The target is a SWIM zinc finger family protein from an unclassified Endozoicomonas.

Target sequence: MHSLNPDLIDLFRAKTAQRGVDYFRRNKVISLELDDETGILSGQVKGSEGRVYLVDIELNPYPDDPAEDAVSGTCTCPIQFNCKHVCALMLRAEKHFGRGSN

Starting nanobody, numbered sequentially along its chain: QVQLVESGGGLVQAGDSLRLSCAASGRTSSILFQGWFRQAPGKERERVASIVLFINRTDYADSVKGRFTISRDNAKRTLYLQMNTLKPEDTAVYYCAAKSARNEVYWGQGTQVTVSS

Backbone model:
């Protein structure tokens, strides 16, 4: 059926996740880049009224660094942090780079 | 709530290959990041390899690039470290680790790898 990675959407509050899934399914993510040196995910997400928001997602995969948030998403939208645009970009990144890519 | 169990360590000769396994059990659904670490006697624990599961991004310490490969079998919930061209300086206790999206960190008990000349 329609399956989404529950681990990713579980990062966000339920309402934020709902809106992020909607944006992902409606193809509102218009660019995506993974920086090979830093591991930072970046992209553009189309908002209302023709606005485009810039999203950066920092990942800290190192279990030995307890001071760092595992996922830190920033956005140029008024919410600024871990918003629906961040959620949408994460979902697009999984689709593009994830288990189904090769 | 997550348990990690390493296996596959042992005594090998320089130049040999060895494959470590890390079986995960419990509530593993929130785990987005896994990795291998090692600690030799008298040294600090160091990062060996890591994987960001949802995008299949892997990273390696410079000392193991080209020789070690991290991978995961999602169906078995098992993380692997393929270690090729082993050197005496790879001798250490190897630990599997996992990190959840909520910053929960889990460590295995470790498995000894000893590489003799």
């Amino acid at each position: 059926m329609h399956s989404l990675n529950p681990d990713l959407i579980d990062l966000f509050r339920a309402k934020t996740a709902q809106r992020g899934v909607d944006y992902f399914r409606r193809n509102k993510v218009i660019s995506l880049e993974l920086d090979d040196e830093t591991g930072i995910l970046s992209g553009q997400v189309k908002g209302s009224e023709g606005r485009v928001y810039l999203v950066d997602i920092e990942l800290n995969p190192y279990p030995d660094d307890p001071a760092e948030d595992a996922v830190s998403g920033t956005c140029t939208c008024p919410i600024q942090f871990n918003c629906k645009h961040v959620c949408a970009l994460m979902l697009r990144a999984e689709k593009h780079f994830g288990r189904g890519s090769n | 709530q997550v348990q990690l169990v390493e296996s596959g360590g042992g005594l090998v000769q320089a130049g040999d290959s060895l494959r470590l396994s890390c079986a995960a059990s419990g509530r593993t659904s929130s785990i987005l990041f896994q990795g291998w670490f090692r600690q030799a006697p008298g040294k600090e624990r160091e990062r060996v390899a890591s994987i960001v599961l949802f995008i299949n991004r892997t990273d390696y310490a410079d000392s193991v690039k080209g020789r070690f490969t991290i991978s995961r079998d999602n169906a078995k919930r098992t993380l692997y470290l393929q270690m090729n061209t082993l050197k005496p300086e790879d001798t250490a206790v190897y630990y599997c680790a996992a990190k959840s999206a909520r910053n929960e960190v889990y460590w295995g008990q470790g498995t000894q790898v000893t590489v003799s000349s």

All structures and binding outcomes here are computed predictions, and none has been checked by experiment.

What happens when the binder takes S29K in CDR1 and V105W in CDR3? Predicted affinity falls sharply. S29 only grazes the target's D7, while V105 rests against the target's P63. The variant cannot be placed reliably on the target, so there are no new contacts to read. Tryptophan may crowd P63, but either change could be responsible.

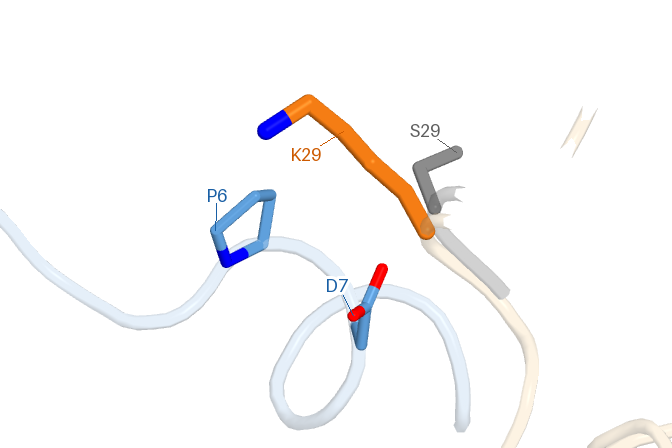
S29K laid onto the earlier pose near target P6 and D7, with the old side chain gray, the new one orange and target residues blue. Dashes in these pictures mark polar contacts in a single prediction; the text counts only contacts that most of the models share.

What does R57G do in CDR2? It brings a large predicted loss. R57 lies against target L34, D36 and G39 and hydrogen bonds to the backbone of D36. Glycine has no side chain to do either job, and no dependable pose emerges, which suggests that this position helps anchor the binder.

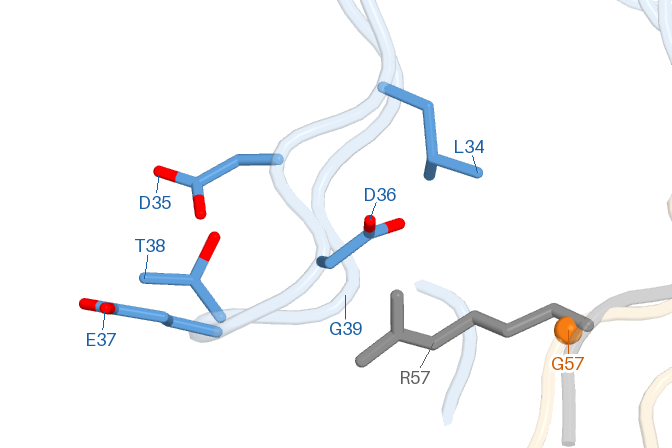
R57G beside the target stretch from L34 to G39.

How does R102K fare in CDR3? It scores level with the starting design, which stays in place. Arginine makes a salt bridge with target D10 and a hydrogen bond to its backbone, whereas lysine hardly reaches it. Those bonds appear dispensable, or are offset by small shifts elsewhere.

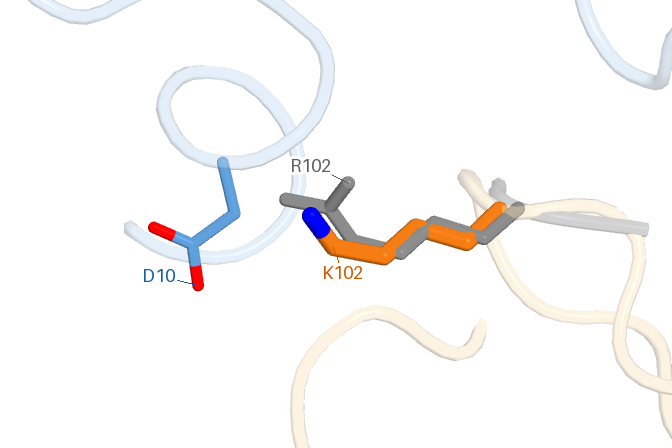
R102K next to target D10.

What about the opposite swap, K99R, in the same loop? The predicted effect is neutral, and lysine stays. Both side chains hydrogen bond to the target backbone at N60 and Y62. Arginine adds a bond to the backbone of E68 but gives up contact with P63, apparently an even trade.

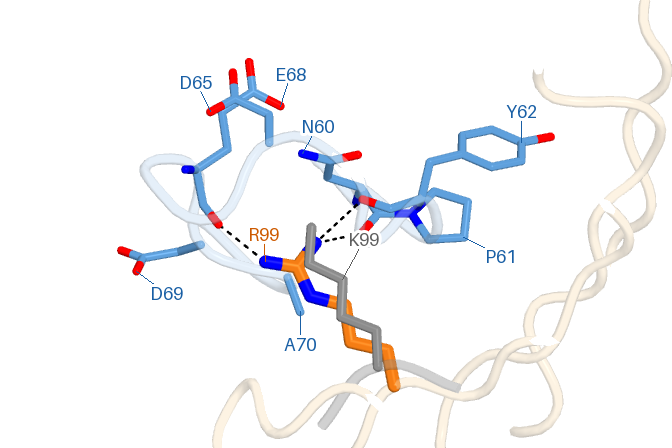
K99R among target N60, Y62, E68 and A70.

How does CDR3 respond to A101W? Predicted affinity rises, making this the best design so far. Alanine touches only target L11, while tryptophan spreads across D7, L8, L11, V71 and M90. The likely reason for the gain is that the broad ring covers a mostly hydrophobic patch that a methyl group cannot span.

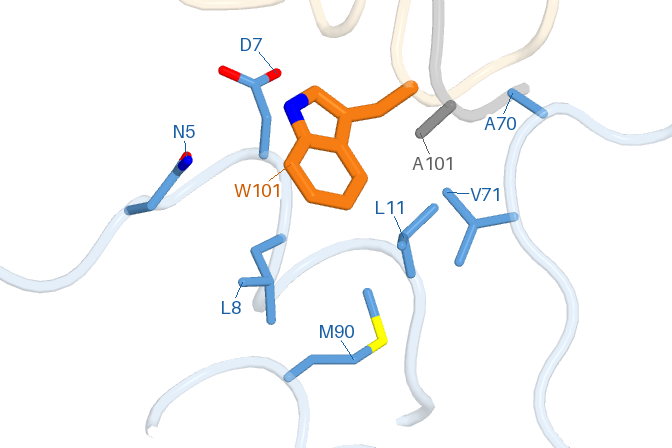
A101W with target D7, L8, L11, V71 and M90.

With W101 carried forward, what comes of F33M in CDR1? The variant scores below the best design so far. Methionine meets the same target residues as phenylalanine, P61, Y62 and P63, so the local contacts do not explain the result. Elsewhere, the binder's R47 loses its salt bridge to target D64, which may contribute.

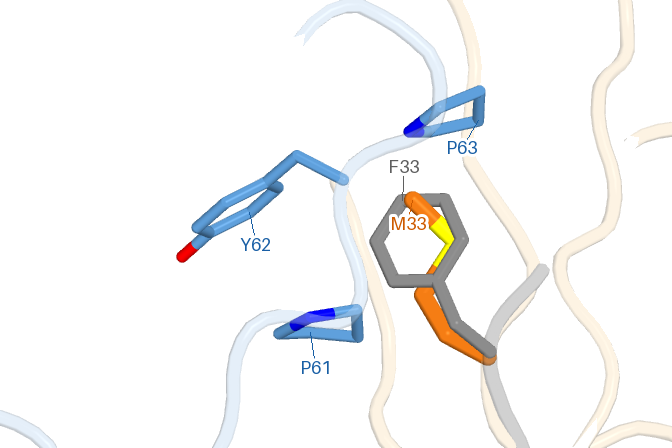
F33M beside target P61, Y62 and P63.

And the same substitution in CDR2, F54M? The predicted effect is negative. Phenylalanine sits against target L59 and E94, while methionine touches L41, L59 and M90. The binder's I55 and W101 lose contact with target A93 and M90 respectively, so in this setting the flexible chain may disturb the packing around it.

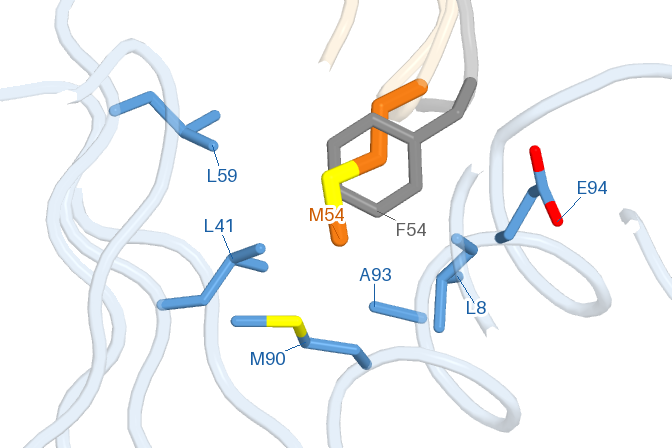
F54M among target L41, L59, M90 and E94.

What do I55M and R57Y do together in CDR2? Predicted affinity falls steeply. M55 keeps isoleucine's contacts with target L34 and F97 and exchanges A93 for L59. Y57 preserves the hydrogen bond to the target's D36 backbone and also touches L34 and G39. These modest differences do not account for so large a drop, and neither change can be singled out.

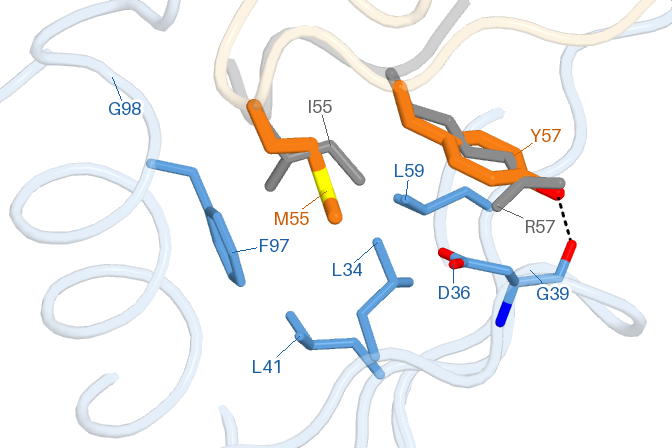
I55M and R57Y with target L34, D36, G39, L59 and F97.

Where does pairing F33S in CDR1 with D59R in CDR2 lead? To a predicted gain, and both changes are kept. Serine gives up the ring's contacts with target Y62 and P63, but stays against P61 and hydrogen bonds to its backbone. The binder's D59 only brushes target Y62, whereas R59 reaches D36 with a salt bridge and a backbone hydrogen bond. A positive charge plausibly suits this acidic surface, though the two changes share the credit.

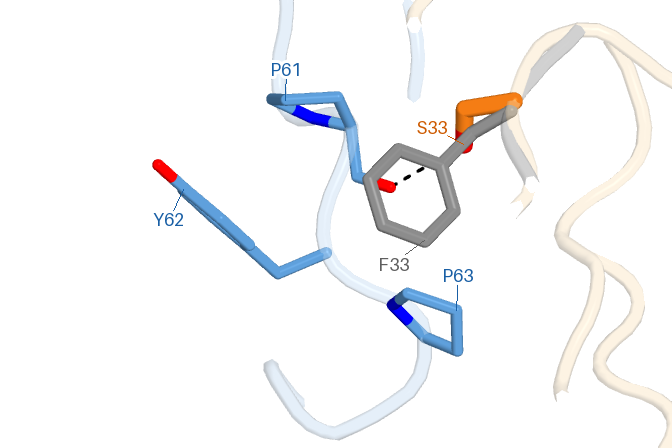
F33S next to target P61, Y62 and P63.

Building on that design, what is the effect of S29Q and R59K? The variant scores below it. S29's hydrogen bond to target D7 gives way to a backbone bond with target N102. Lysine loses all of arginine's contacts with target D36 and merely skims P61 and Y62. Positive charge alone may be insufficient at binder position 59, although S29Q could also be costly.

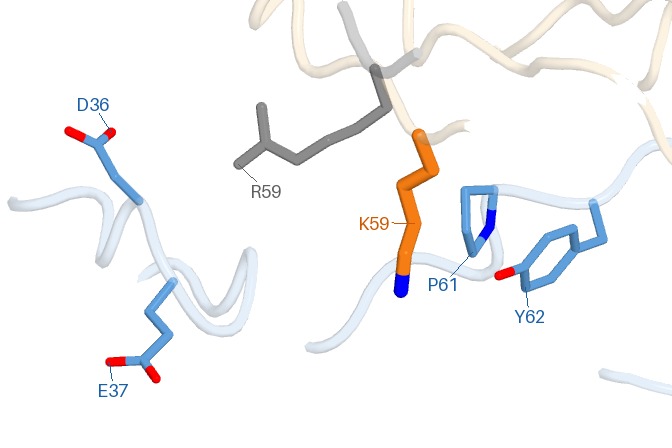
R59K with target D36, E37, P61 and Y62.

How do S30D in CDR1 and F54S in CDR2 play out? The predicted effect is strongly negative, and the variant has no trustworthy pose. F54 lies against target L41, L59 and E94, a partly greasy surface that a small polar serine would cover poorly. S30 bonds through its backbone to target D7, so aspartate there would bring two negative charges close together. Either could explain the result.

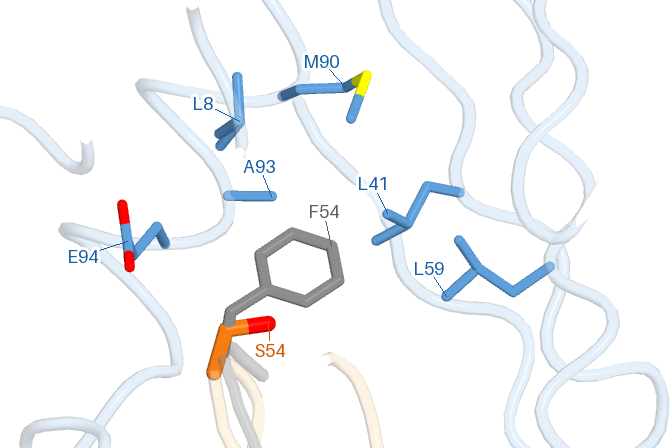
F54S laid onto the earlier pose, among target L41, L59, M90 and E94.

What if CDR2 takes R57L and R59D? The variant scores far below the best design so far, with no reliable placement on the target. Both arginines hydrogen bond to the backbone of target D36, and R59 also pairs with its charge. Leucine's side chain cannot hydrogen bond, and aspartate would be expected to repel D36. The starting design tolerates D59, however, so that charge is unlikely to be the whole story.

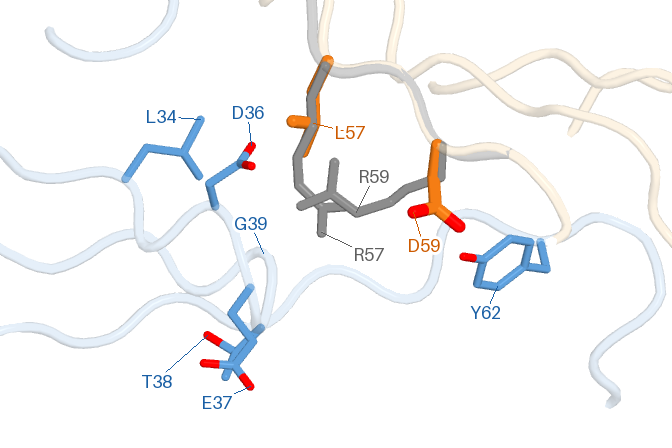
R57L and R59D laid onto the earlier pose, near target D36, E37, G39 and Y62.

What follows from combining I55V with K99R? A predicted loss. Valine, one carbon smaller than isoleucine, still touches target L34, A93 and F97. Arginine moves position 99's hydrogen bonds from the target backbone at N60 and Y62 to D65 and E68, and no longer rests on Y62. That is the more visible rearrangement, but this pair cannot separate the two effects.

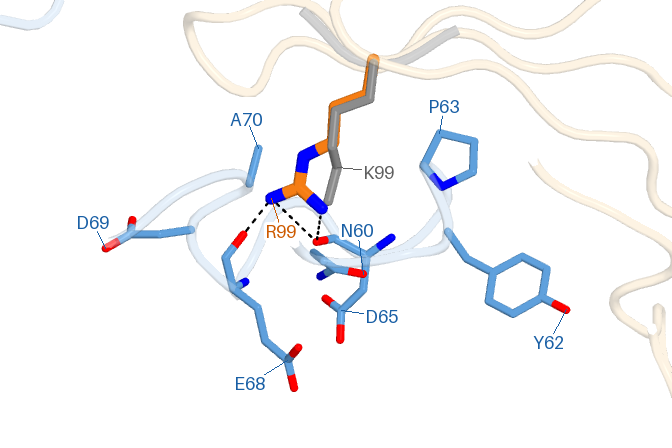
K99R with target N60, Y62, D65 and E68.

And K99R combined with W101A? Predicted affinity falls. Arginine again bonds to the target backbone at D65 and E68 in place of N60 and Y62. Alanine retains only target L11, giving up D7, L8, V71 and M90. The result fits the earlier gain from tryptophan, although arginine may contribute too.

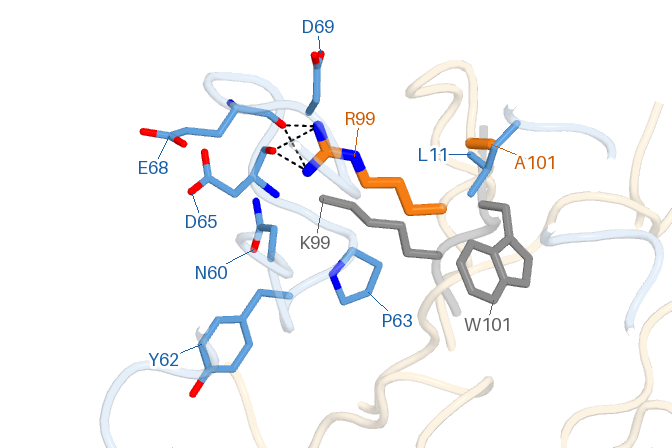
K99R and W101A with target L11, N60, Y62, D65 and E68.

What does K99R do alone in the current design? Its predicted effect is negative, where earlier it was neutral. Arginine bonds to the target backbone at Y62, D65 and E68, but loses lysine's bond to N60 and its packing against Y62. Lysine may simply fit this loop better, given the binder's other changes. It also means that the previous two losses cannot be pinned on I55V or W101A.

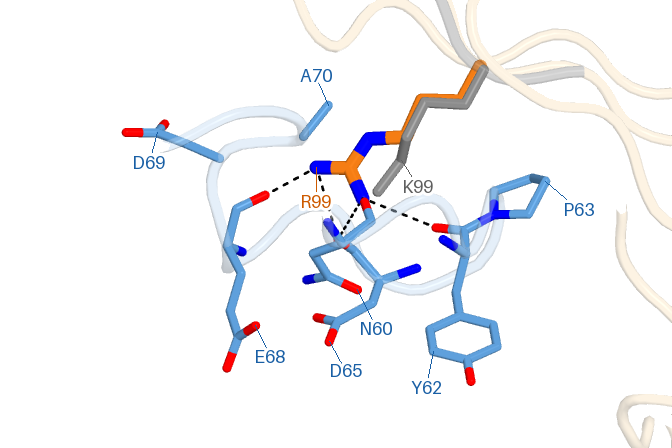
K99R beside target N60, Y62, P63, D65 and E68.

How does the binder take L32V in CDR1 with S50D in CDR2? The predicted loss is large. Leucine rests on target A70, which the shorter valine scarcely reaches. Aspartate touches target Y62 just as serine does, but brings negative charge toward an acidic loop, and the binder's R47 stops packing against D64 in that loop. Looser packing and repulsion are both plausible causes.

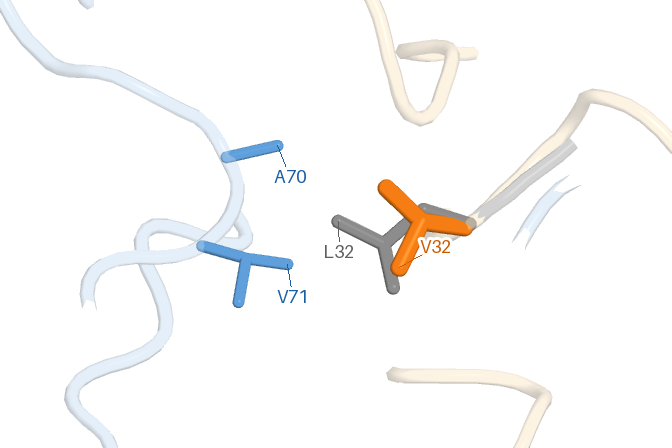
L32V near target A70 and V71.

What about S33A in CDR1 with L53I in CDR2? Predicted affinity holds roughly steady, and neither change is kept. Alanine stays against target P61 without serine's hydrogen bond, suggesting that the bond is not essential. Leucine and isoleucine both just graze the end of the target chain around S101, so little seems to depend on that swap.

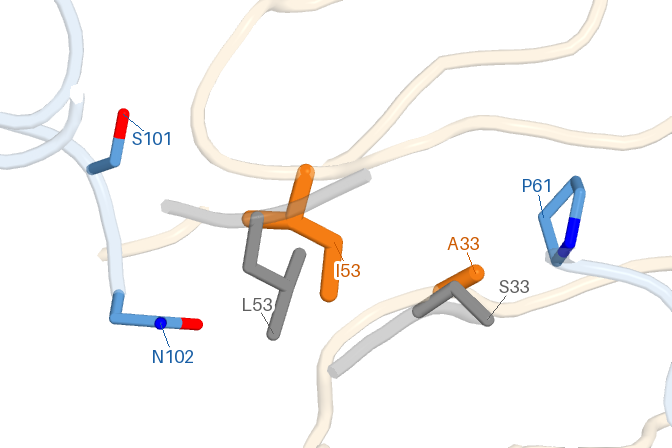
S33A and L53I with target P61, S101 and N102.

What results from S30G in CDR1 and R102F in CDR3? The pair scores below the best design so far. Glycine keeps the backbone hydrogen bond to target D7, while phenylalanine replaces arginine's bond to the D10 backbone with packing against D10 and L11. A ring may suit this acidic spot less well, or glycine may loosen CDR1.

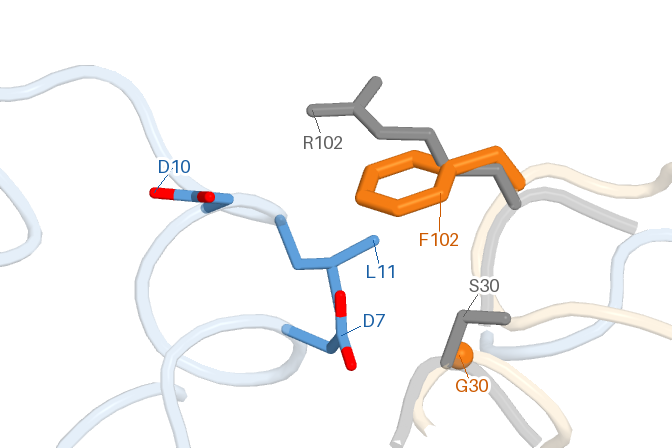
R102F and S30G beside target D7, D10 and L11.

What happens when F54M and R57Y are made together in CDR2? Predicted affinity rises, and both changes are kept. M54 leaves target L41 and L59 to lie against A93 and E94. Y57 replaces arginine's bond to the target's D36 backbone with bonds to the backbone of E37 and T38, and packs against T38, G39 and P61. The binder's L32 also picks up target L59. Earlier, F54M lost ground alone and R57Y did so alongside I55M, so the benefit probably depends on their pairing or on the S33 and R59 now present.

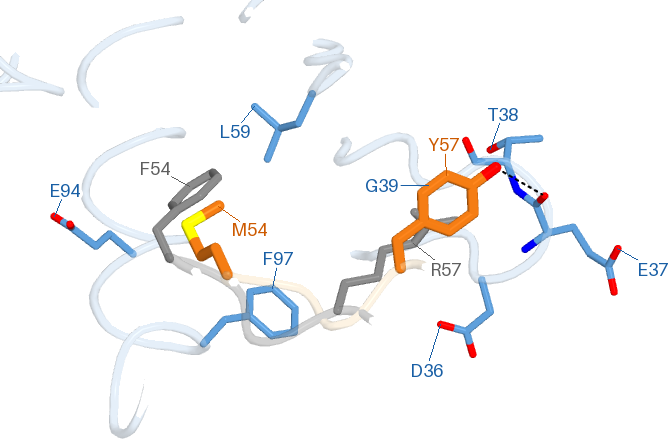
F54M and R57Y with target D36, E37, T38, G39, L59 and E94.

That variant is the best design overall. It carries F33S, F54M, R57Y, D59R and A101W, scores far above the start, and has a confidently predicted interface.

Final sequence: QVQLVESGGGLVQAGDSLRLSCAASGRTSSILSQGWFRQAPGKERERVASIVLMINYTRYADSVKGRFTISRDNAKRTLYLQMNTLKPEDTAVYYCAAKSWRNEVYWGQGTQVTVSS

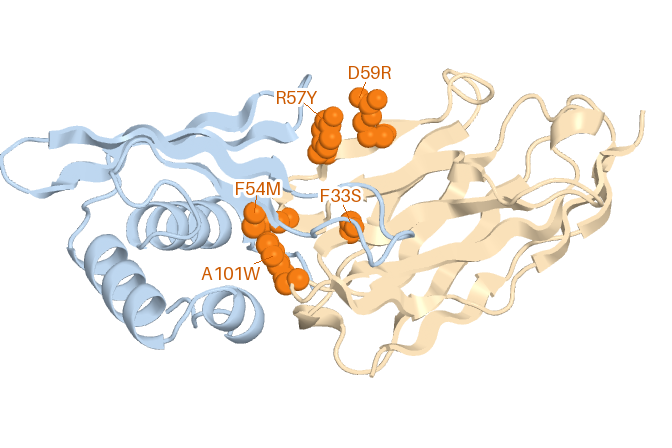
The whole final complex, with the target pale blue, the binder pale orange and the side chains that differ from the start as orange spheres.

The predictions favor a binder that covers this target's hydrophobic surface and offers hydrogen bond donors to its acidic loops. The clearest single lesson is a large aromatic side chain at binder position 101, where tryptophan ends up against target D7, L59, V71 and M90. The binder's L32, V52, M54 and I55 supply further nonpolar packing, and the choice between methionine and phenylalanine at 54 depends on the surrounding residues.

At binder position 57, the predictions favor a large side chain that can both pack and bond to the target backbone around D36 to T38: arginine or, in suitable company, tyrosine. They favor a small residue at 33 together with arginine at 59, which in the final model meets target P61 and Y62 and no longer D36. Lysine is preferred at 99, where it bonds to the target's loop backbone. The binder's F37, R47, A97, V105 and W107 gather around target P63 and D64, though none is tested alone.

The predictions argue against removing the side chain at binder position 57, and against arginine at 99 in the later designs. More tentatively, since the evidence comes from paired changes, they disfavor aspartate at 30, 50 or 59, smaller side chains at 32 or 54, methionine at 55 and extra bulk at 105. Because the same change can score differently as its neighbors change, each is best judged in the design that will carry it.